Scientist: How does a nanobody grip a mostly helical site where acidic and basic side chains crowd around a few hydrophobic ones? The target is CheD, a probable chemoreceptor glutamine deamidase from Leptospiraceae.

The target sequence is MNSMKPSVQEIYLQPGEYFWGGENNRVKTLLGSCVAICIWHPRFKIGGMSHCLLPSRGSQGGEQPQAELSGKYVDECLEIFFREMVRAGTRKQDYVVKVFGGGNMFELKDPSGATVGERNIEMLKVVLAREGISIAAQHLGGKGHRNVIFQLWNGDCWVKHADLLLPTGHEET

The starting nanobody is QVQLQESGGGLVQAGGSLRLSCAVSGITFSIDLAYWYRQAPGKQRELVAIISFLGITYYADSAKGRFTISRDNTKNTVYLQMDNLKPEDTAVYYCNAYIGGRSYWGQGTQVTVSS

This is the structural model for those sequences.
Amino acid sequence: MNSMKPSVQEIYLQPGEYFWGGENNRVKTLLGSCVAICIWHPRFKIGGMSHCLLPSRGSQGGEQPQAELSGKYVDECLEIFFREMVRAGTRKQDYVVKVFGGGNMFELKDPSGATVGERNIEMLKVVLAREGISIAAQHLGGKGHRNVIFQLWNGDCWVKHADLLLPTGHEET
Amino acid sequence: QVQLQESGGGLVQAGGSLRLSCAVSGITFSIDLAYWYRQAPGKQRELVAIISFLGITYYADSAKGRFTISRDNTKNTVYLQMDNLKPEDTAVYYCNAYIGGRSYWGQGTQVTVSS
């Protein structure tokens, strides 16, 4: 019997990072208000994971080259993944998409009435809807943080969600 | 029981404006995403605009700068303000909304732009 057991390469994403790889990869991240997008091709066992901080790029200096899309932004990171799909000779509809995060780490809201997490979730929905992409699984919103593990050999995502205990004076139920 | 009712279409001269409305009734959940599509005679239906619950928008290139999607969540109504209309904007305009994980369509409203 001739078997190979390739070692799993562990990847940990910091905020604003993304990873694209194949079936020997396991990708991990910790999410508060940020969102993770997990994209997986069931046949070729390739795909990627992102850790996006903000919905879109603001009016930041126009000195960034066009080709330097950033994983910080939901819309740009999805574009990065679409480019990877093209490079792989695949189609957007061939991928399974799962999404996580967008939590509220505190009960305090900004004056606009929306949290960063809520805005990230909303942008994610708009961009996926624009492209006609269905979400196969999601774990979004609510309170607290999430640990997410993405296994590229089978496309499974593991999520551990922890609620926050708030400072003194908050309701318990 | 969910119903989408479009209104505000009609005949308008080129350069004019129209405001379409899509009133949604019979719902127990908020409108999540709302869309405007259009279909000209002999053409495929095309996306015009999207708006999320919190007001994040997307516009097709043909609509950018001339059309504005908006919503009033207290009235469960979605709008499309169309300015500087051109004959190529002539189409049936459809409202589409995601509500409670399901997609619903209106019957459409005709917009005709004469030169």

Colleague: It has to cover the hydrophobic surface while accommodating the charges. With each chain numbered sequentially, not by an antibody scheme, the target offers Met123, Val126 and Ala129 among Glu118, Arg119, Glu122, Lys125 and Arg130, beside a loop from Ser112 to Ala114. All the structures and binding outcomes here are computed, and none is measured.

Scientist: The first trial changes leucine 33 to methionine in CDR1, where the leucine rests against target Lys125. If built, would it beat the starting design?

Colleague: Probably not; it is predicted to fall far short, with no reliable binding pose. Methionine is also hydrophobic, but longer and unbranched, so leucine's shape may matter.

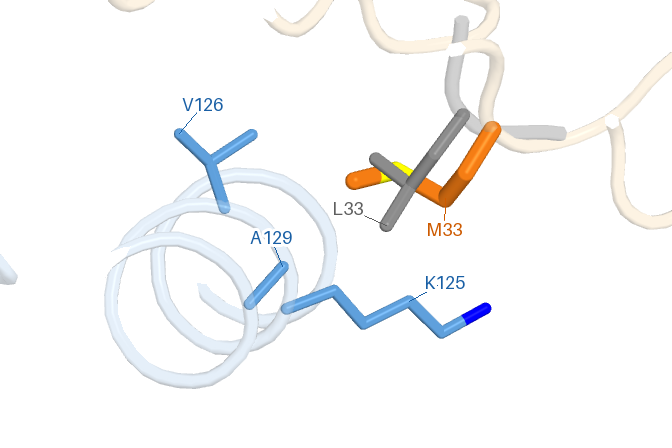
Leucine 33 to methionine near target Lys125, Val126 and Ala129, with the old side chain gray, the new one orange and target residues blue. Here and below, any dashes link polar atoms that lie close in one sampled model; the text counts only contacts that most of the models share.

Scientist: In CDR2, Leu54 touches target Ala114, Glu118 and Glu122, and its backbone hydrogen bonds to Glu122. Does leucine 54 to histidine make the binder stick better?

Colleague: Yes, predicted binding improves, and this becomes the working design. His54 keeps the backbone bond, adds another hydrogen bond to Glu122, and trades contact with Glu118 for target Gly113. Binder Ile56 now reaches target Arg119. Binder Phe53 loses its backbone bond to Glu122, while binder Asp32 no longer sits close to that like charge. A polar ring plausibly suits this acidic spot, though those shifts may contribute.

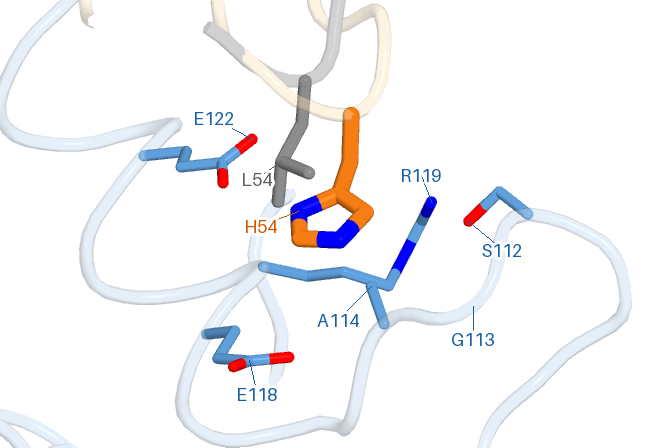
Leucine 54 to histidine, with target Gly113, Ala114, Glu118 and Glu122.

Scientist: Ile56, also in CDR2, lies against target Arg119, Glu122 and Met123. Does isoleucine 56 to phenylalanine weaken binding?

Colleague: Yes, it is predicted to be much weaker, and no dependable pose emerges. A broad, flat ring may fit poorly where the compact isoleucine meets the helix.

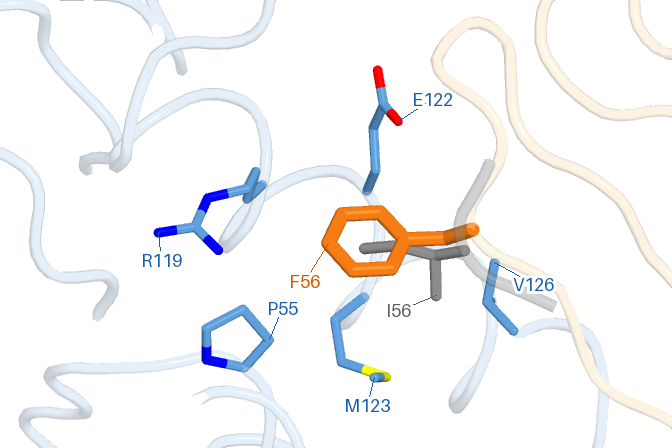
Isoleucine 56 to phenylalanine, with target Arg119, Glu122, Met123 and Val126.

Scientist: Phe53 in CDR2 only grazes target Glu122. How does phenylalanine 53 to tyrosine alter the interaction?

Colleague: The predicted interaction is essentially unaltered, so Phe53 stays. Tyrosine makes the same glancing contact, and its hydroxyl apparently finds nothing useful to do.

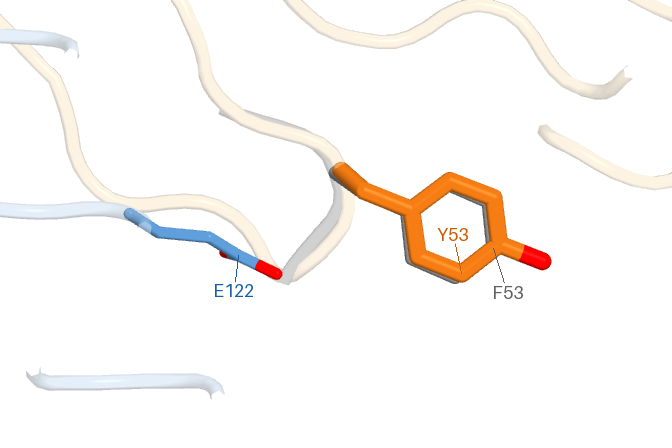
Phenylalanine 53 to tyrosine beside target Glu122.

Scientist: Asp32 in CDR1 forms a salt bridge with target Lys125. Does aspartate 32 to tryptophan enhance binding?

Colleague: No, it sharply reduces predicted binding and leaves the placement uncertain. Tryptophan cannot form that bridge, and probably puts too much bulk where a short acid fits.

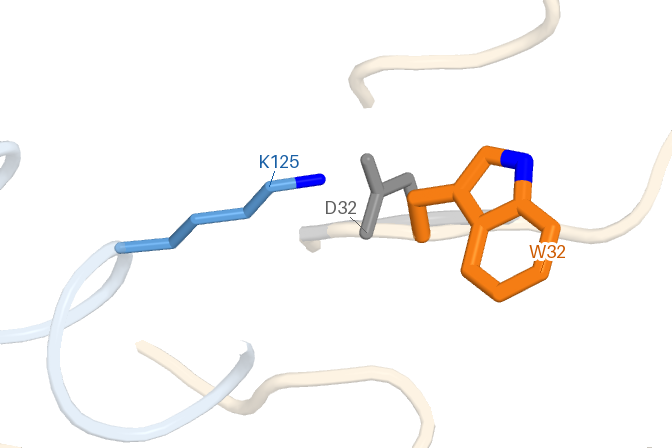
Aspartate 32 to tryptophan, overlaid on the earlier pose beside target Lys125.

Scientist: Would isoleucine 56 to tyrosine, at the contact with target Arg119, Glu122 and Met123, outdo the working design?

Colleague: Probably not; it is expected to do far worse. Tyr56 keeps those contacts and also reaches target Pro55, so the contacts don't explain the loss. With the phenylalanine result, it suggests that aromatic rings fit badly here.

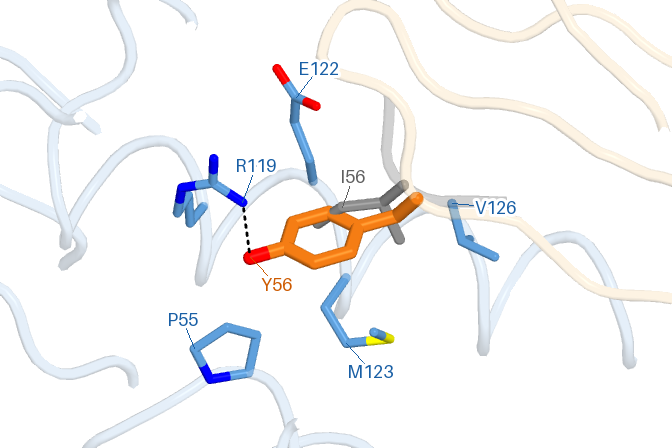
Isoleucine 56 to tyrosine, with target Pro55, Arg119, Glu122 and Met123.

Scientist: Tyr58 in CDR2 leans on target Arg130. In your view, does tyrosine 58 to threonine improve the grip?

Colleague: No, modelled binding gets much worse, without a credible pose. Aromatic faces pair well with arginine, and threonine is probably too small to replace that surface.

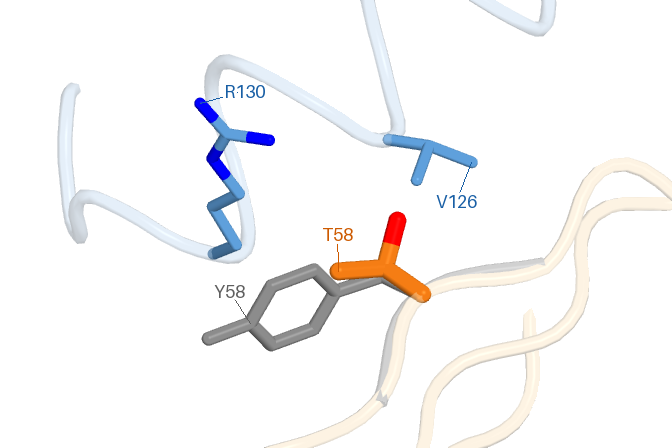
Tyrosine 58 to threonine, overlaid on the earlier pose near target Val126 and Arg130.

Scientist: Does leucine 33 to valine, at the contact with target Lys125, make a weaker binder?

Colleague: Yes, a far weaker one by prediction, with no settled pose. Valine is shorter and branches closer to the backbone, so it may not reach the lysine's hydrocarbon stem.

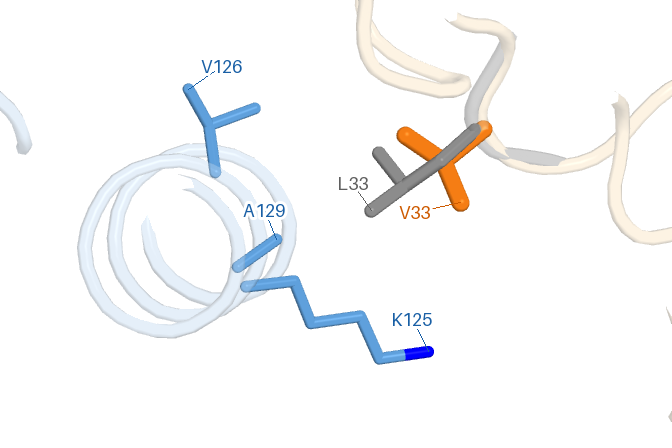
Leucine 33 to valine, overlaid on the earlier pose near target Lys125, Val126 and Ala129.

Scientist: What does isoleucine 56 to alanine do to the interaction, given the isoleucine's contacts with target Arg119, Glu122 and Met123?

Colleague: The computed interaction is greatly diminished, and the binder has no convincing position. Alanine probably leaves a gap. Since the rings also fare badly, this spot seems to need a medium-sized aliphatic group.

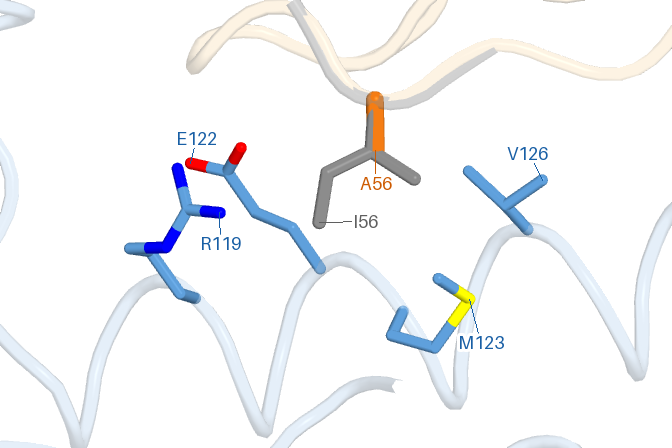
Isoleucine 56 to alanine, overlaid on the earlier pose near target Arg119, Glu122 and Met123.

Scientist: His54 touches target Gly113 and Ala114 and hydrogen bonds to Glu122. Does histidine 54 to lysine strengthen binding?

Colleague: No, predicted binding drops steeply, and no trustworthy pose remains. A positive charge near glutamate looks attractive, but flexible lysine probably cannot combine loop packing and hydrogen bonding as the compact ring does.

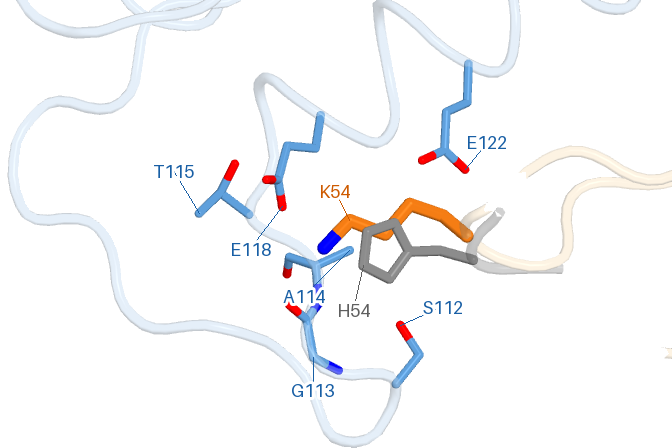
Histidine 54 to lysine, overlaid on the earlier pose near target Gly113, Ala114, Glu118 and Glu122.

Scientist: Leu33 sits against a positive residue, target Lys125. Would leucine 33 to aspartate beat the working design?

Colleague: Probably not; it is predicted to trail badly, with its pose unresolved. Lysine has a greasy stem as well as a charged tip, and this position seems to need hydrophobic packing, which aspartate cannot supply.

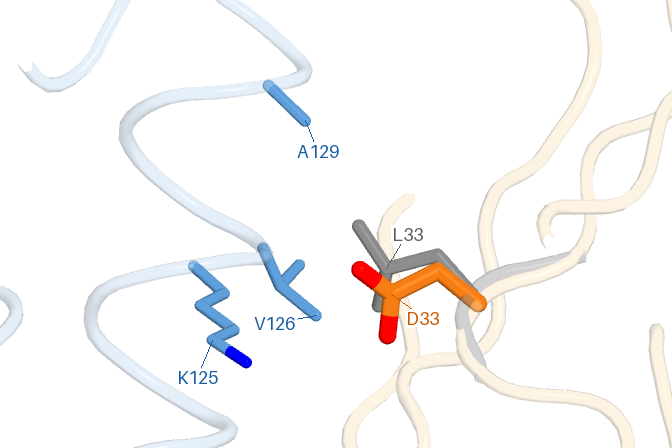
Leucine 33 to aspartate, overlaid on the earlier pose near target Lys125, Val126 and Ala129.

Scientist: Phe53 just brushes target Glu122. Does phenylalanine 53 to arginine help the binder stick?

Colleague: No, expected binding is far worse, and there is no reliable pose. So faint a contact doesn't explain that. Since tyrosine is tolerated, an aromatic ring may help shape the binder's loop.

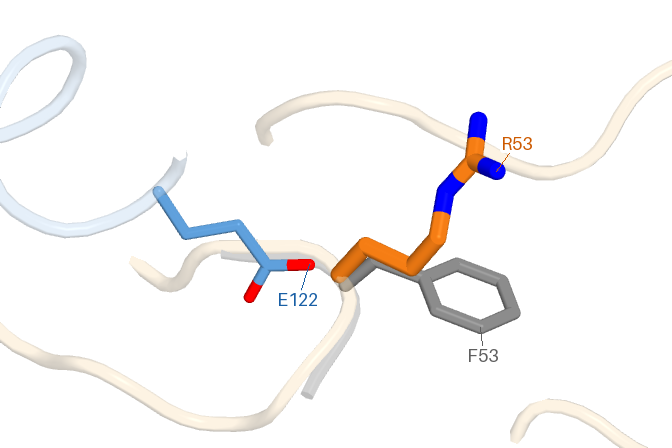
Phenylalanine 53 to arginine, overlaid on the earlier pose beside target Glu122.

Scientist: Does tyrosine 58 to tryptophan, where the ring meets target Arg130, weaken binding?

Colleague: No, it is predicted to strengthen it, and Trp58 joins His54 in the working design. The partner is still Arg130. The larger ring probably gives the arginine more surface to lie against, which also fits the loss with threonine.

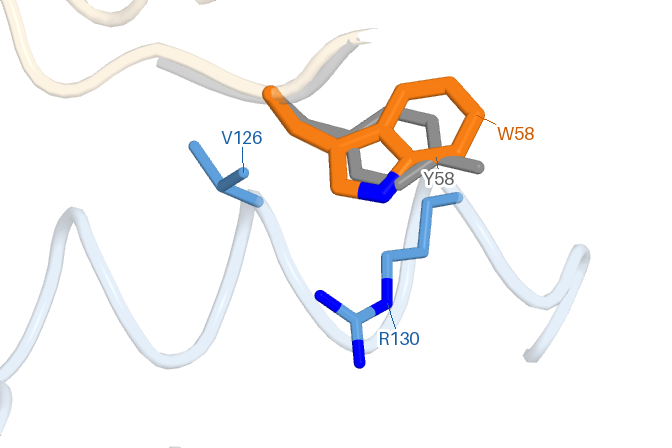
Tyrosine 58 to tryptophan, with target Val126 and Arg130.

Scientist: Ile50 in CDR2 covers target Val126, Ala129 and Arg130. How does isoleucine 50 to valine affect the interaction?

Colleague: The modelled interaction is severely diminished, with no clear placement. Valine is only one carbon smaller, which suggests that this hydrophobic patch needs isoleucine's full reach.

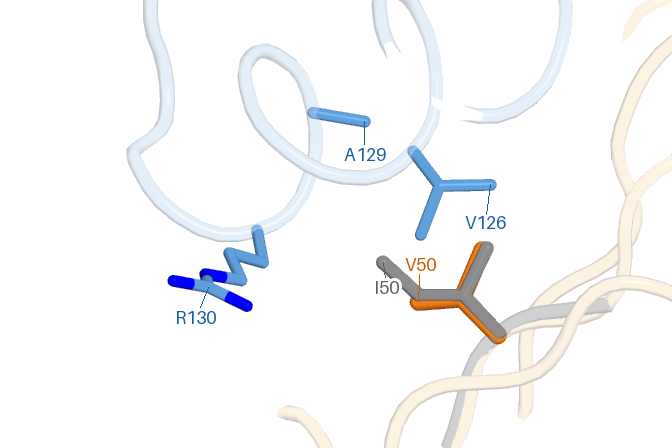
Isoleucine 50 to valine, overlaid on the earlier pose near target Val126, Ala129 and Arg130.

Scientist: Ser52 in CDR2 touches target Glu122 and hydrogen bonds to it. Does serine 52 to aspartate enhance binding?

Colleague: No, it greatly reduces predicted binding, and the pose is doubtful. Aspartate replaces a hydrogen bond donor with a negative charge, which probably repels the glutamate.

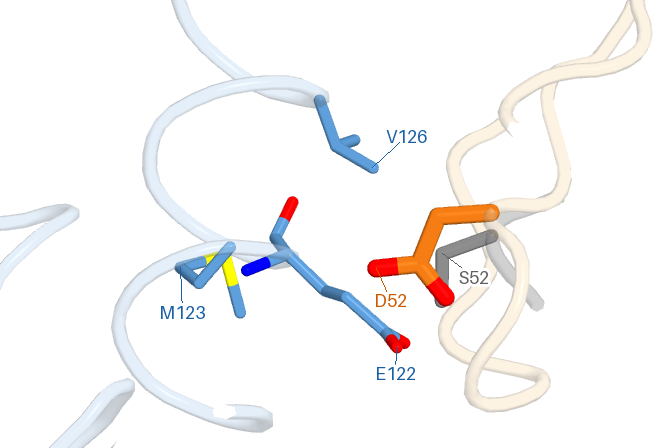
Serine 52 to aspartate, overlaid on the earlier pose near target Glu122, Met123 and Val126.

Scientist: Suppose leucine 33 to arginine were built, replacing the contact with target Lys125. Would it surpass the working design?

Colleague: Probably not; it falls far behind in the predictions and finds no dependable pose. Repulsion from the lysine may contribute, but methionine, valine and aspartate also fare badly, pointing to a need for leucine's particular hydrophobic shape.

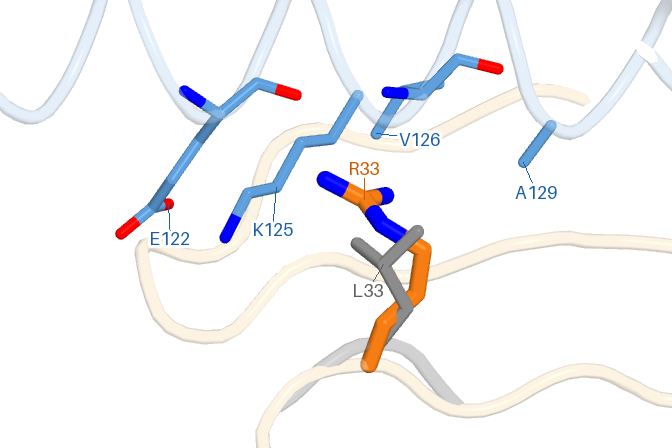
Leucine 33 to arginine, overlaid on the earlier pose near target Glu122, Lys125 and Val126.

Scientist: Does aspartate 32 to glutamate, at the salt bridge with target Lys125, make the binder hold better?

Colleague: No, computed binding is much worse. Glu32 still forms the bridge, so the contacts don't account for it. Perhaps the extra length strains the local geometry, since both larger replacements do poorly.

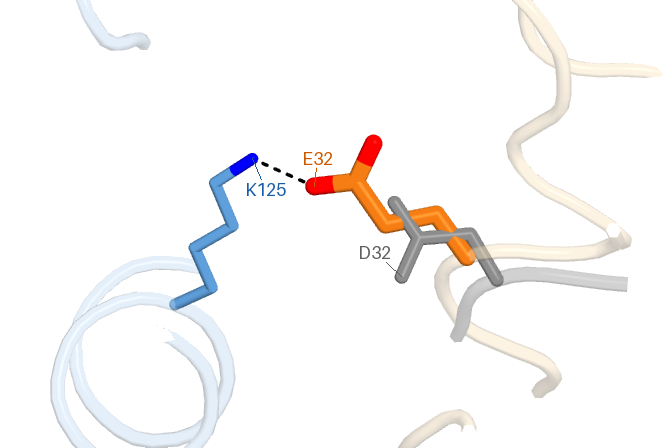
Aspartate 32 to glutamate beside target Lys125.

Scientist: Tyr98 in CDR3 has no consistent contact with the target. Does tyrosine 98 to aspartate make a weaker binder?

Colleague: No, a stronger one by prediction, so Asp98 enters the working design. It makes no consistent contact either, leaving the gain unexplained. An effect on loop shape or overall charge is possible, but speculative.

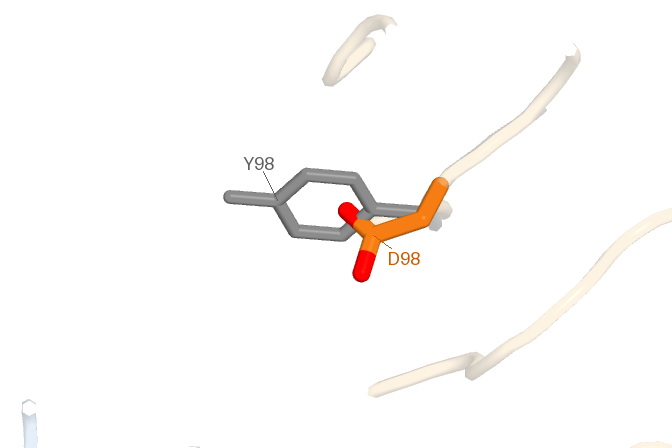
Tyrosine 98 to aspartate, with no target residue close enough to be drawn.

Scientist: Which design is best overall?

Colleague: The one carrying leucine 54 to histidine, tyrosine 58 to tryptophan and tyrosine 98 to aspartate. It is predicted to bind far better than the start, with a confidently modelled interface.

Its sequence is QVQLQESGGGLVQAGGSLRLSCAVSGITFSIDLAYWYRQAPGKQRELVAIISFHGITWYADSAKGRFTISRDNTKNTVYLQMDNLKPEDTAVYYCNADIGGRSYWGQGTQVTVSS

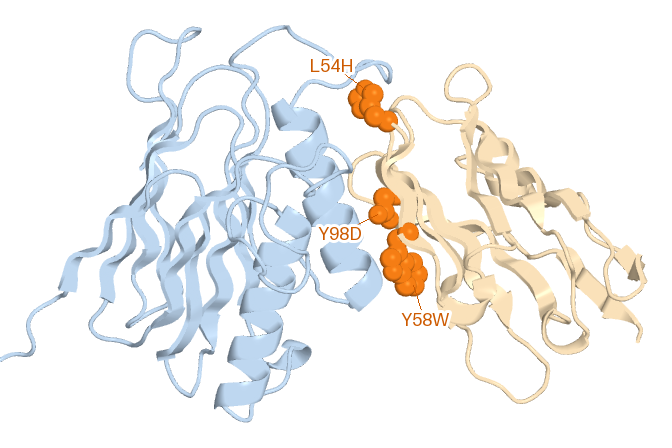
The whole final complex, with the target pale blue, the binder pale orange and the side chains that differ from the start as orange spheres.

Scientist: What does this target want from a binder?

Colleague: The predictions favor closely fitted aliphatic side chains along the helix: binder Leu33 against Lys125 and Val126, Ile50 over Val126, Ala129 and Arg130, and Ile56 against Arg119, Glu122, Met123 and Val126. Binder Tyr35 and framework Leu47 add packing on Ala129 and Arg130 respectively, though neither is varied here.

Around that core, they favor hydrogen bonds to target Glu122 from binder Ser52 and His54, a short acid at binder position 32 for Lys125, and a large aromatic ring at 58 for Arg130. They also prefer an aromatic at 53 and aspartate over tyrosine at 98, for less clear reasons. Avoid resizing the aliphatic core, placing an acid against Glu122, or adding a charge merely because an opposite one lies nearby.